Minibinder variants against a Bacillota PadR-domain protein

The target was the transcription regulator PadR N-terminal domain-containing protein from Bacillota.

Target sequence: MAREKFQTLTEQMFYILLCLQSECYGMDIMEKVRTMTNERVSVGPGTLYNLLESFVKAGMICETKVEGRRRNYLITDTGMQALETEYQRLTALTADYRQYVVSKGGHSDENNKTQI

Starting binder sequence: SLEELMAQLTPENELEAFRALVRALHEVTQRDMQGDRTLPTADVETVFGDTETLMERFRGRPEFEEQYDVLEAYRDSLRRILAAQAAAAQ

In silico complex, binder last:
């Protein structure tokens, strides 16, 4: 049975999934996201565990160790596919910005080029 | 521990076996993605068989639908890896 899947990933979701390319204890994810992004992105504990639960239900990550309240997580192939899909979307988005704001290849307005 | 769990699957240990298998599947698929040419076909075939074994065990059980779907995606990936390895051996 097909499940409803995430259409896009928020920035928090993207970095959580990146961290889980290596098996990781849930509590460590918050610090890893902060460190990885040079503090641009943070995730609170409540938001983190809601997202982890949602990712498990979507099959994007798995619990690979459960000892009481301690849970380790690891990304699945479904989660890797979601990362790749989002990467391609962002690549297209940044290329459009380059074309229509930064360069003249997409008939960018000369006046916009230097004011930003 | 995966070998031991798969050799004696029980209702009490099947979720632990699933978790151990996911770790092994992740390692195999990551090695393939990274172009590791030392990944033995026999190792891929072993986890492929383990995947099919757990898929059959979870088939038709609603409480394991999430686990079944995860394994199905891995089975598809392993089929592609095995096909590529067979082509390279020719």

All structures and binding changes described here were predicted by computation, and none was observed in an experiment.

The model suggested that mutating Glu66 to Val, in the binder's fourth helix, left affinity for the target far lower than before. Glu66 had rested against the target's Arg3 and Lys57, and with valine there the binder could not be placed reliably. A short, greasy side chain was probably a poor substitute for an acid beside two basic residues. The starting design remained the current lead.

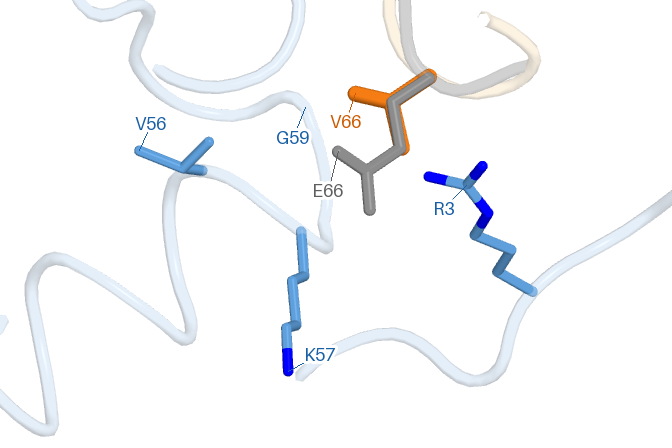
Glu66 to Val laid onto the earlier pose, with the old side chain in gray, the new one in orange, and target residues Arg3, Val56, Lys57 and Gly59 in blue. These views use one predicted model apiece and draw its polar contacts as dashes; the text goes by what most predictions agree on, which may be fewer bonds.

The binder bearing Asp69 to Arg, also in helix 4, was predicted to stick to the target better than the current lead. Aspartate had only grazed the target's Met1 and Arg3, whereas arginine formed a hydrogen bond to the backbone of target Lys57. Arginine is long and can donate to a backbone carbonyl, which may explain the gain. This variant became the current lead.

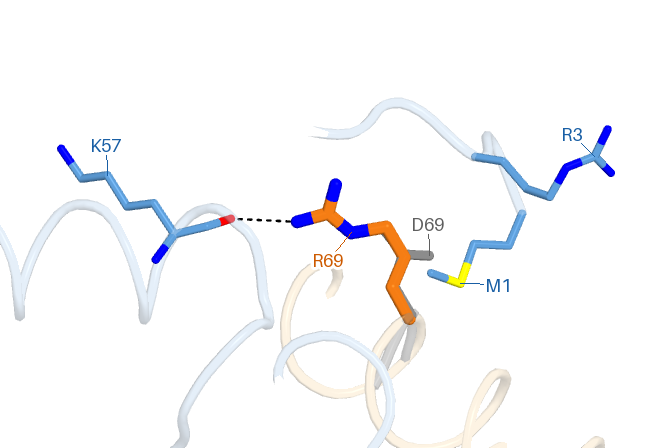
Asp69 to Arg, with target residues Met1, Arg3 and Lys57.

With Glu66 mutated to Val on the new lead, computed binding was greatly diminished. The glutamate had still been lying against target Lys57, and its replacement again left no dependable model of the complex. Arg69 evidently could not make up for the loss, and Glu66 was kept.

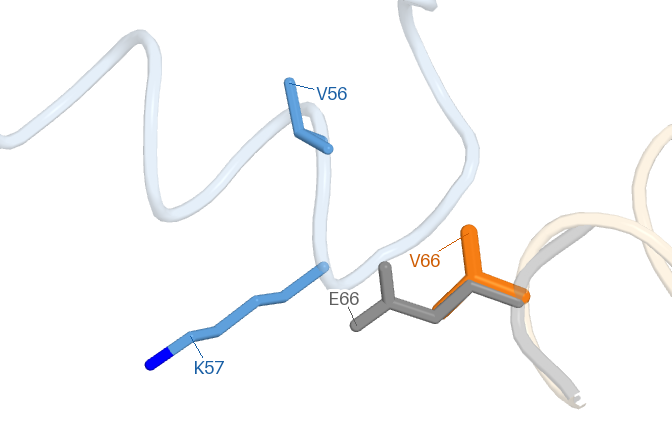
Glu66 to Val overlaid on the earlier pose, beside target Val56 and Lys57.

Changing Arg23 to Ser, in binder helix 2, left modelled affinity much lower than before. Arg23 had formed a salt bridge with target Glu23, and had both touched target Thr64 and hydrogen-bonded to its backbone. The serine variant had no convincing bound arrangement, presumably because so small a residue offered neither the charge nor the reach to link those two sites.

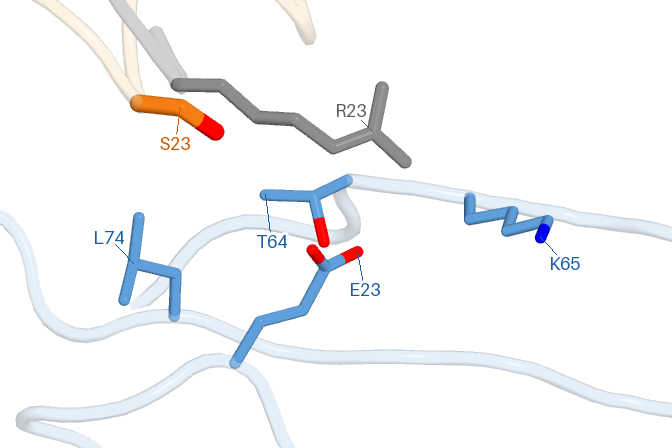
Arg23 to Ser, with target Glu23, Thr64, Lys65 and Leu74.

The binder carrying Arg19 to His, one turn earlier in helix 2, was expected to hold the target less well than the current lead. Arg19 had made a salt bridge with target Glu63 and lain against Thr64 and Val66, although it was near the like charge of target Arg71. Histidine kept the Thr64 contact and bonded to the Glu63 backbone, but gave up the salt bridge and Val66.

The effects spread along the helix. Binder Gln30 gained contact with target Met80, but binder Phe18 parted from target Cys62, Arg23 stopped packing against target Thr64, and His26 lost its bond to the backbone of target Ile75. The shorter side chain may have changed how the whole helix sat, and the mutation was dropped.

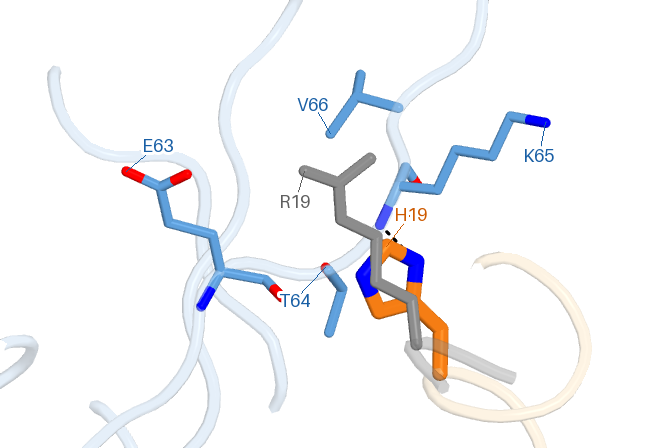
Arg19 to His, with target Glu63, Thr64, Lys65 and Val66.

When Leu15 was mutated to Asp in binder helix 2, predicted binding was diminished. Neither residue made lasting contact with the target, so the contacts did not explain the result. Aspartate favors helices less than leucine does, and one possibility is that it unsettled the binder itself.

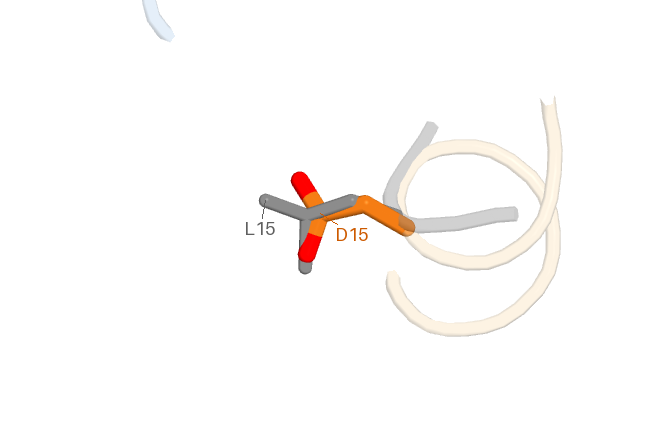
Leu15 to Asp, with no target residue near enough to be drawn.

According to the model, His26 to Tyr in binder helix 2 left affinity far lower. His26 had hydrogen-bonded to the backbones of target Gln21 and Ile75 while nestling against Gln21 and Leu74. The tyrosine variant could not be positioned with confidence. Histidine's compact ring has two nitrogens available for hydrogen bonds, an arrangement that a larger ring with one distant hydroxyl probably could not reproduce.

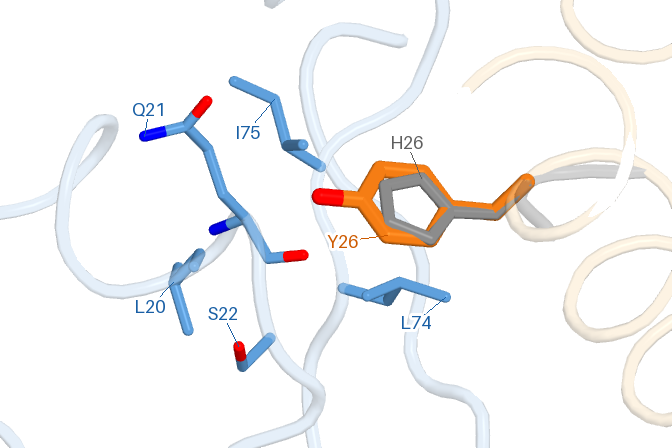
His26 to Tyr laid onto the earlier pose, among target Leu20, Gln21, Ser22, Leu74 and Ile75.

The binder with Tyr74 changed to Phe, in helix 4, was predicted to bind more weakly than the current lead. Phenylalanine sat against target Thr76 and Asp77 just as tyrosine had, and binder Thr29 even gained packing and a hydrogen bond with Asp77. The contacts therefore gave no clear cause, though the missing hydroxyl may have suited this polar patch. Tyr74 stayed.

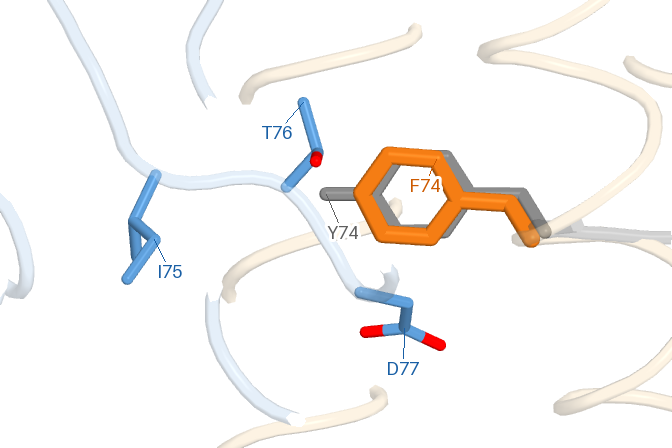
Tyr74 to Phe, with target Ile75, Thr76 and Asp77.

In the His26 to Val variant, modelled target binding was reduced. Valine still leaned on target Leu74, but lost the packing against Gln21 and the bonds to the Gln21 and Ile75 backbones. A small hydrophobic residue seemed able to do part of histidine's job, which could be why the penalty was milder than with tyrosine.

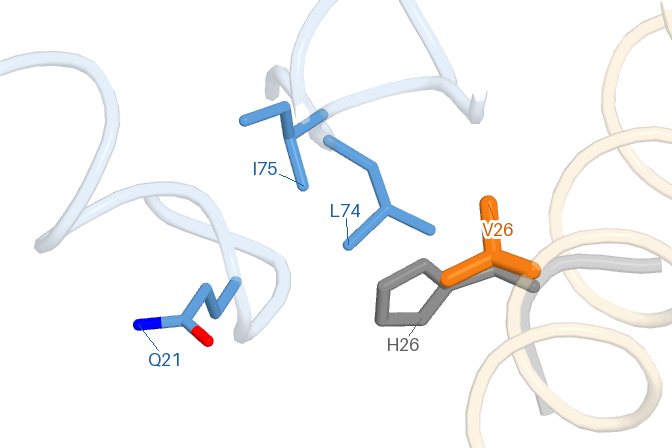
His26 to Val, with target Gln21, Leu74 and Ile75.

The calculations indicated that Ala73 to Leu, in binder helix 4, lowered affinity sharply. Alanine had only brushed target Asp77 and Thr78, yet with leucine no trustworthy complex emerged. The helix probably ran too close to the target here to admit a bulky side chain, so light contact need not have meant spare room.

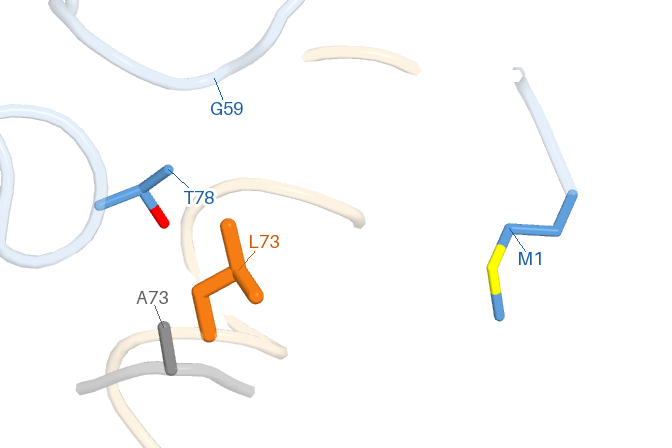
Ala73 to Leu, with target Met1, Gly59 and Thr78.

The binder bearing His26 to Thr was computed to stick far less well than the current lead. Where histidine had bridged the backbones of target Gln21 and Ile75, threonine gave no settled binding mode. It is about the size of valine but more polar, so it may have been both too short to make the bridge and less suited to resting on target Leu74.

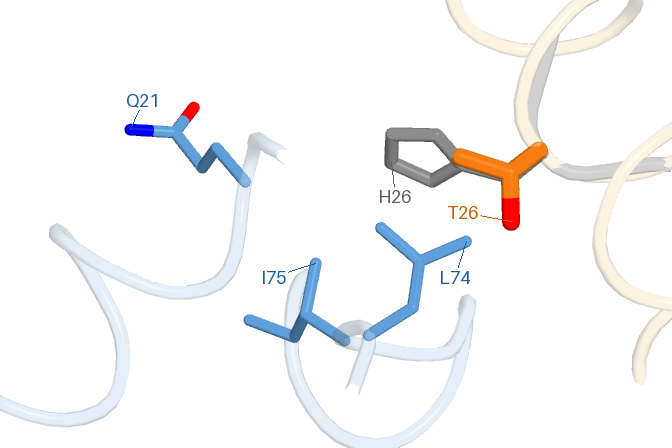
His26 to Thr overlaid on the earlier pose, beside target Gln21, Leu74 and Ile75.

With binder Arg23 mutated to His, predicted binding was weakened. Histidine hydrogen-bonded to target Glu23 and touched Glu23, Thr64 and Leu74, but the salt bridge and the bond to the Thr64 backbone were gone. Keeping a polar link to the glutamate may explain why it fared better than serine, while arginine's charge and length appeared to suit the site best.

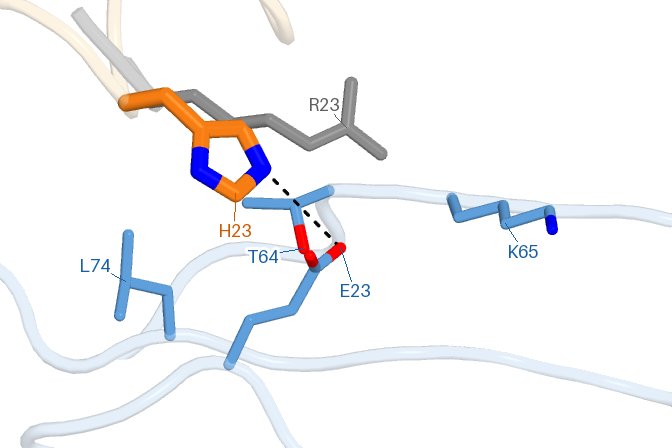
Arg23 to His, with target Glu23, Thr64, Lys65 and Leu74.

The model suggested that Arg19 to Phe left the binder's affinity far below that of the current lead. Arginine had paired with target Glu63 and stretched across Thr64 and Val66, whereas the variant's position on the target was uncertain. A rigid ring with no hydrogen-bonding group was probably a worse match for this partly polar strand than histidine had been.

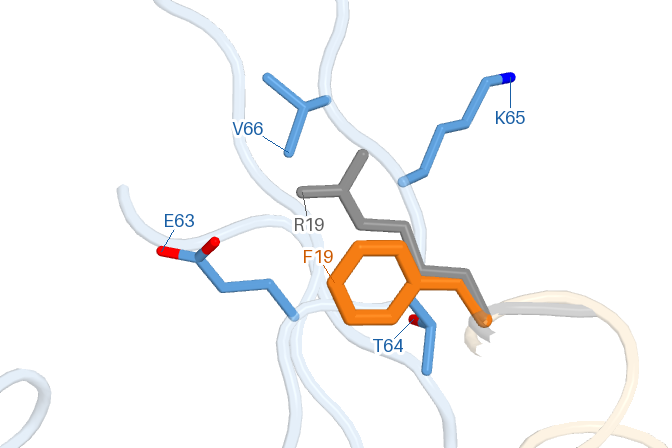
Arg19 to Phe laid onto the earlier pose, next to target Glu63, Thr64, Lys65 and Val66.

The binder carrying Tyr74 to Val was expected to grip the target much more weakly. The tyrosine ring had covered target Thr76 and Asp77, and without it the model found no reliable fit. Together with the smaller loss for phenylalanine, this suggested that the broad aromatic surface mattered most and the hydroxyl added to it.

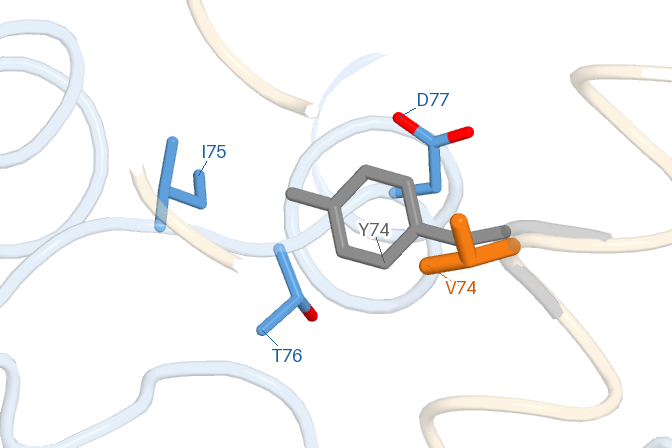
Tyr74 to Val overlaid on the earlier pose, beside target Ile75, Thr76 and Asp77.

When Met33 was mutated to Arg in binder helix 2, predicted binding was greatly enhanced. Methionine had simply rested on target Met80. Arginine kept that contact and added a salt bridge to target Asp77, and binder Gln30 also came to lie against Met80. Arginine's hydrocarbon stem probably stood in for methionine while its charged tip reached the nearby acid. This variant, which retained Arg69, became the current lead.

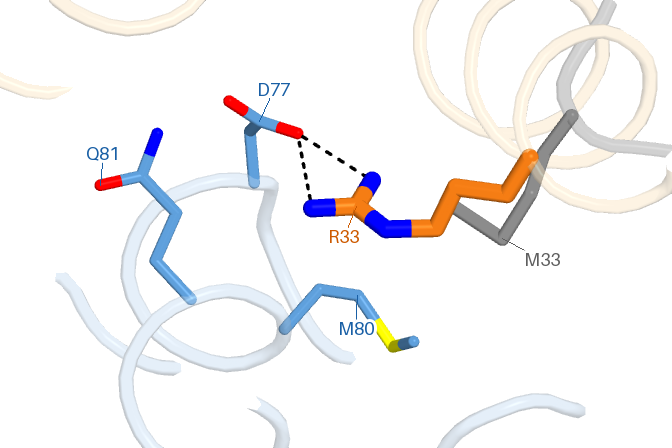
Met33 to Arg, with target Asp77, Met80 and Gln81.

Mutating Glu3 to Arg, in binder helix 1, left computed affinity about where it was. Neither side chain touched the target consistently, so extra positive charge away from the interface appeared to offer nothing. The mutation was not carried forward.

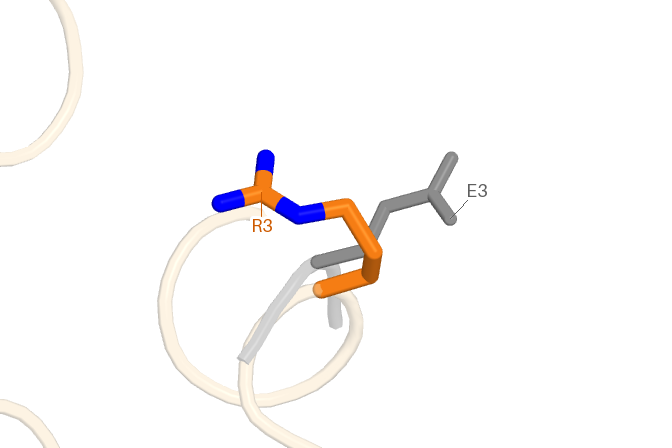
Glu3 to Arg, with no target residue close enough to be shown.

The binder bearing Arg19 to Met was predicted to stick less well than the current lead. In this lead, Arg19 hydrogen-bonded to the backbone of target Glu63 and lay against Thr64. Methionine preserved only the Thr64 contact. Its flexible chain may have fitted more easily than phenylalanine's ring, but apparently could not replace arginine's polar end.

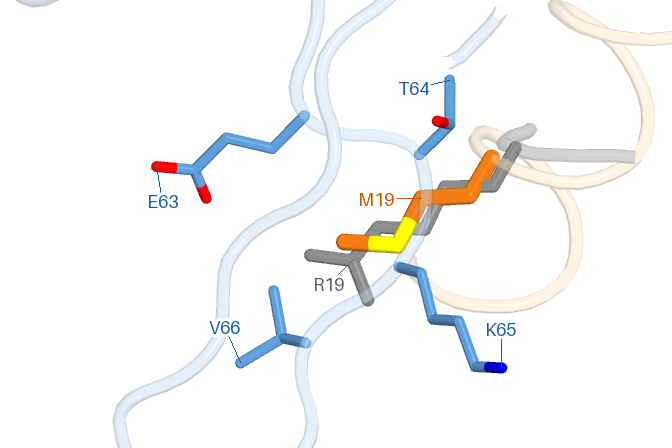
Arg19 to Met, with target Glu63, Thr64, Lys65 and Val66.

In the His26 to Gln variant, modelled binding was severely diminished. Histidine had still been bonded to the backbones of target Gln21 and Ile75, and glutamine yielded no credible complex. Since glutamine can also donate and accept hydrogen bonds, the site seemed to depend on the shape and rigidity of the histidine ring as well as its polarity.

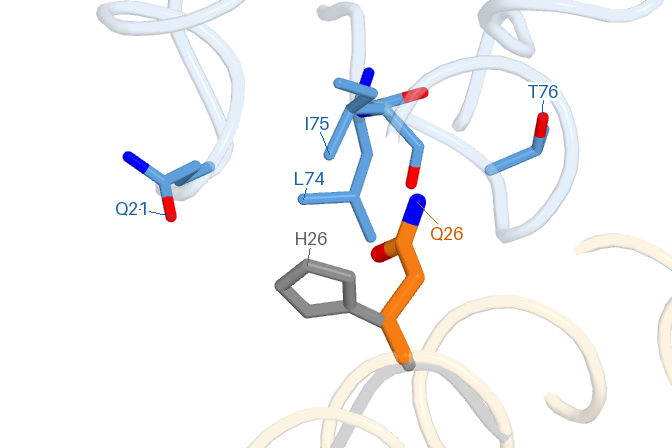
His26 to Gln laid onto the earlier pose, among target Gln21, Leu74, Ile75 and Thr76.

The best design overall combined Asp69 to Arg with Met33 to Arg. It was predicted to bind far better than the starting design, and its interface was modelled with confidence.

Final binder sequence: SLEELMAQLTPENELEAFRALVRALHEVTQRDRQGDRTLPTADVETVFGDTETLMERFRGRPEFEEQYRVLEAYRDSLRRILAAQAAAAQ

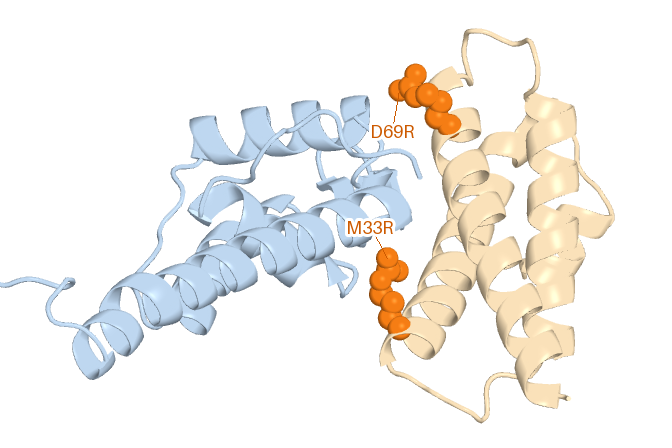
The whole final complex, with the target in pale blue, the binder in pale orange, and the side chains that differ from the start, Arg33 and Arg69, as orange spheres.

The predictions favored a binder that met this target with helices 2 and 4. On helix 2, they preferred histidine at position 26, bridging the target backbone at Gln21 and Ile75, over every replacement tried. They also favored arginine at three positions where it could combine packing with a polar bond: 19 beside target Glu63 and Thr64, 23 beside target Glu23 and Thr64, and 33 beside target Asp77 and Met80. Binder Phe18 and Val22 covered target Cys62, and Gln30 reached target Gln21 and Met80, although none of these three was varied.

On helix 4, the predictions favored an aromatic residue at 74, preferably tyrosine, which in the final complex lay against target Thr76 and Asp77 and bonded to the Asp77 backbone. Binder Val70 touched target Gly59, Cys62 and Thr76, and Ser77 bonded to target Asp77, but neither was tested. Glutamate was preferred to valine at 66 and arginine to aspartate at 69, though neither was among the final complex's steady contacts, leaving their roles less certain.

The changes to avoid, as far as the model could tell, were added bulk at binder position 73, shorter or nonpolar replacements for Arg19 and Arg23, valine at 66 or 74, aspartate at 15, and loss of His26. New positive charge improved predicted binding where it found a partner on the target, either an acid or an accessible stretch of backbone, and made no clear difference where it had none.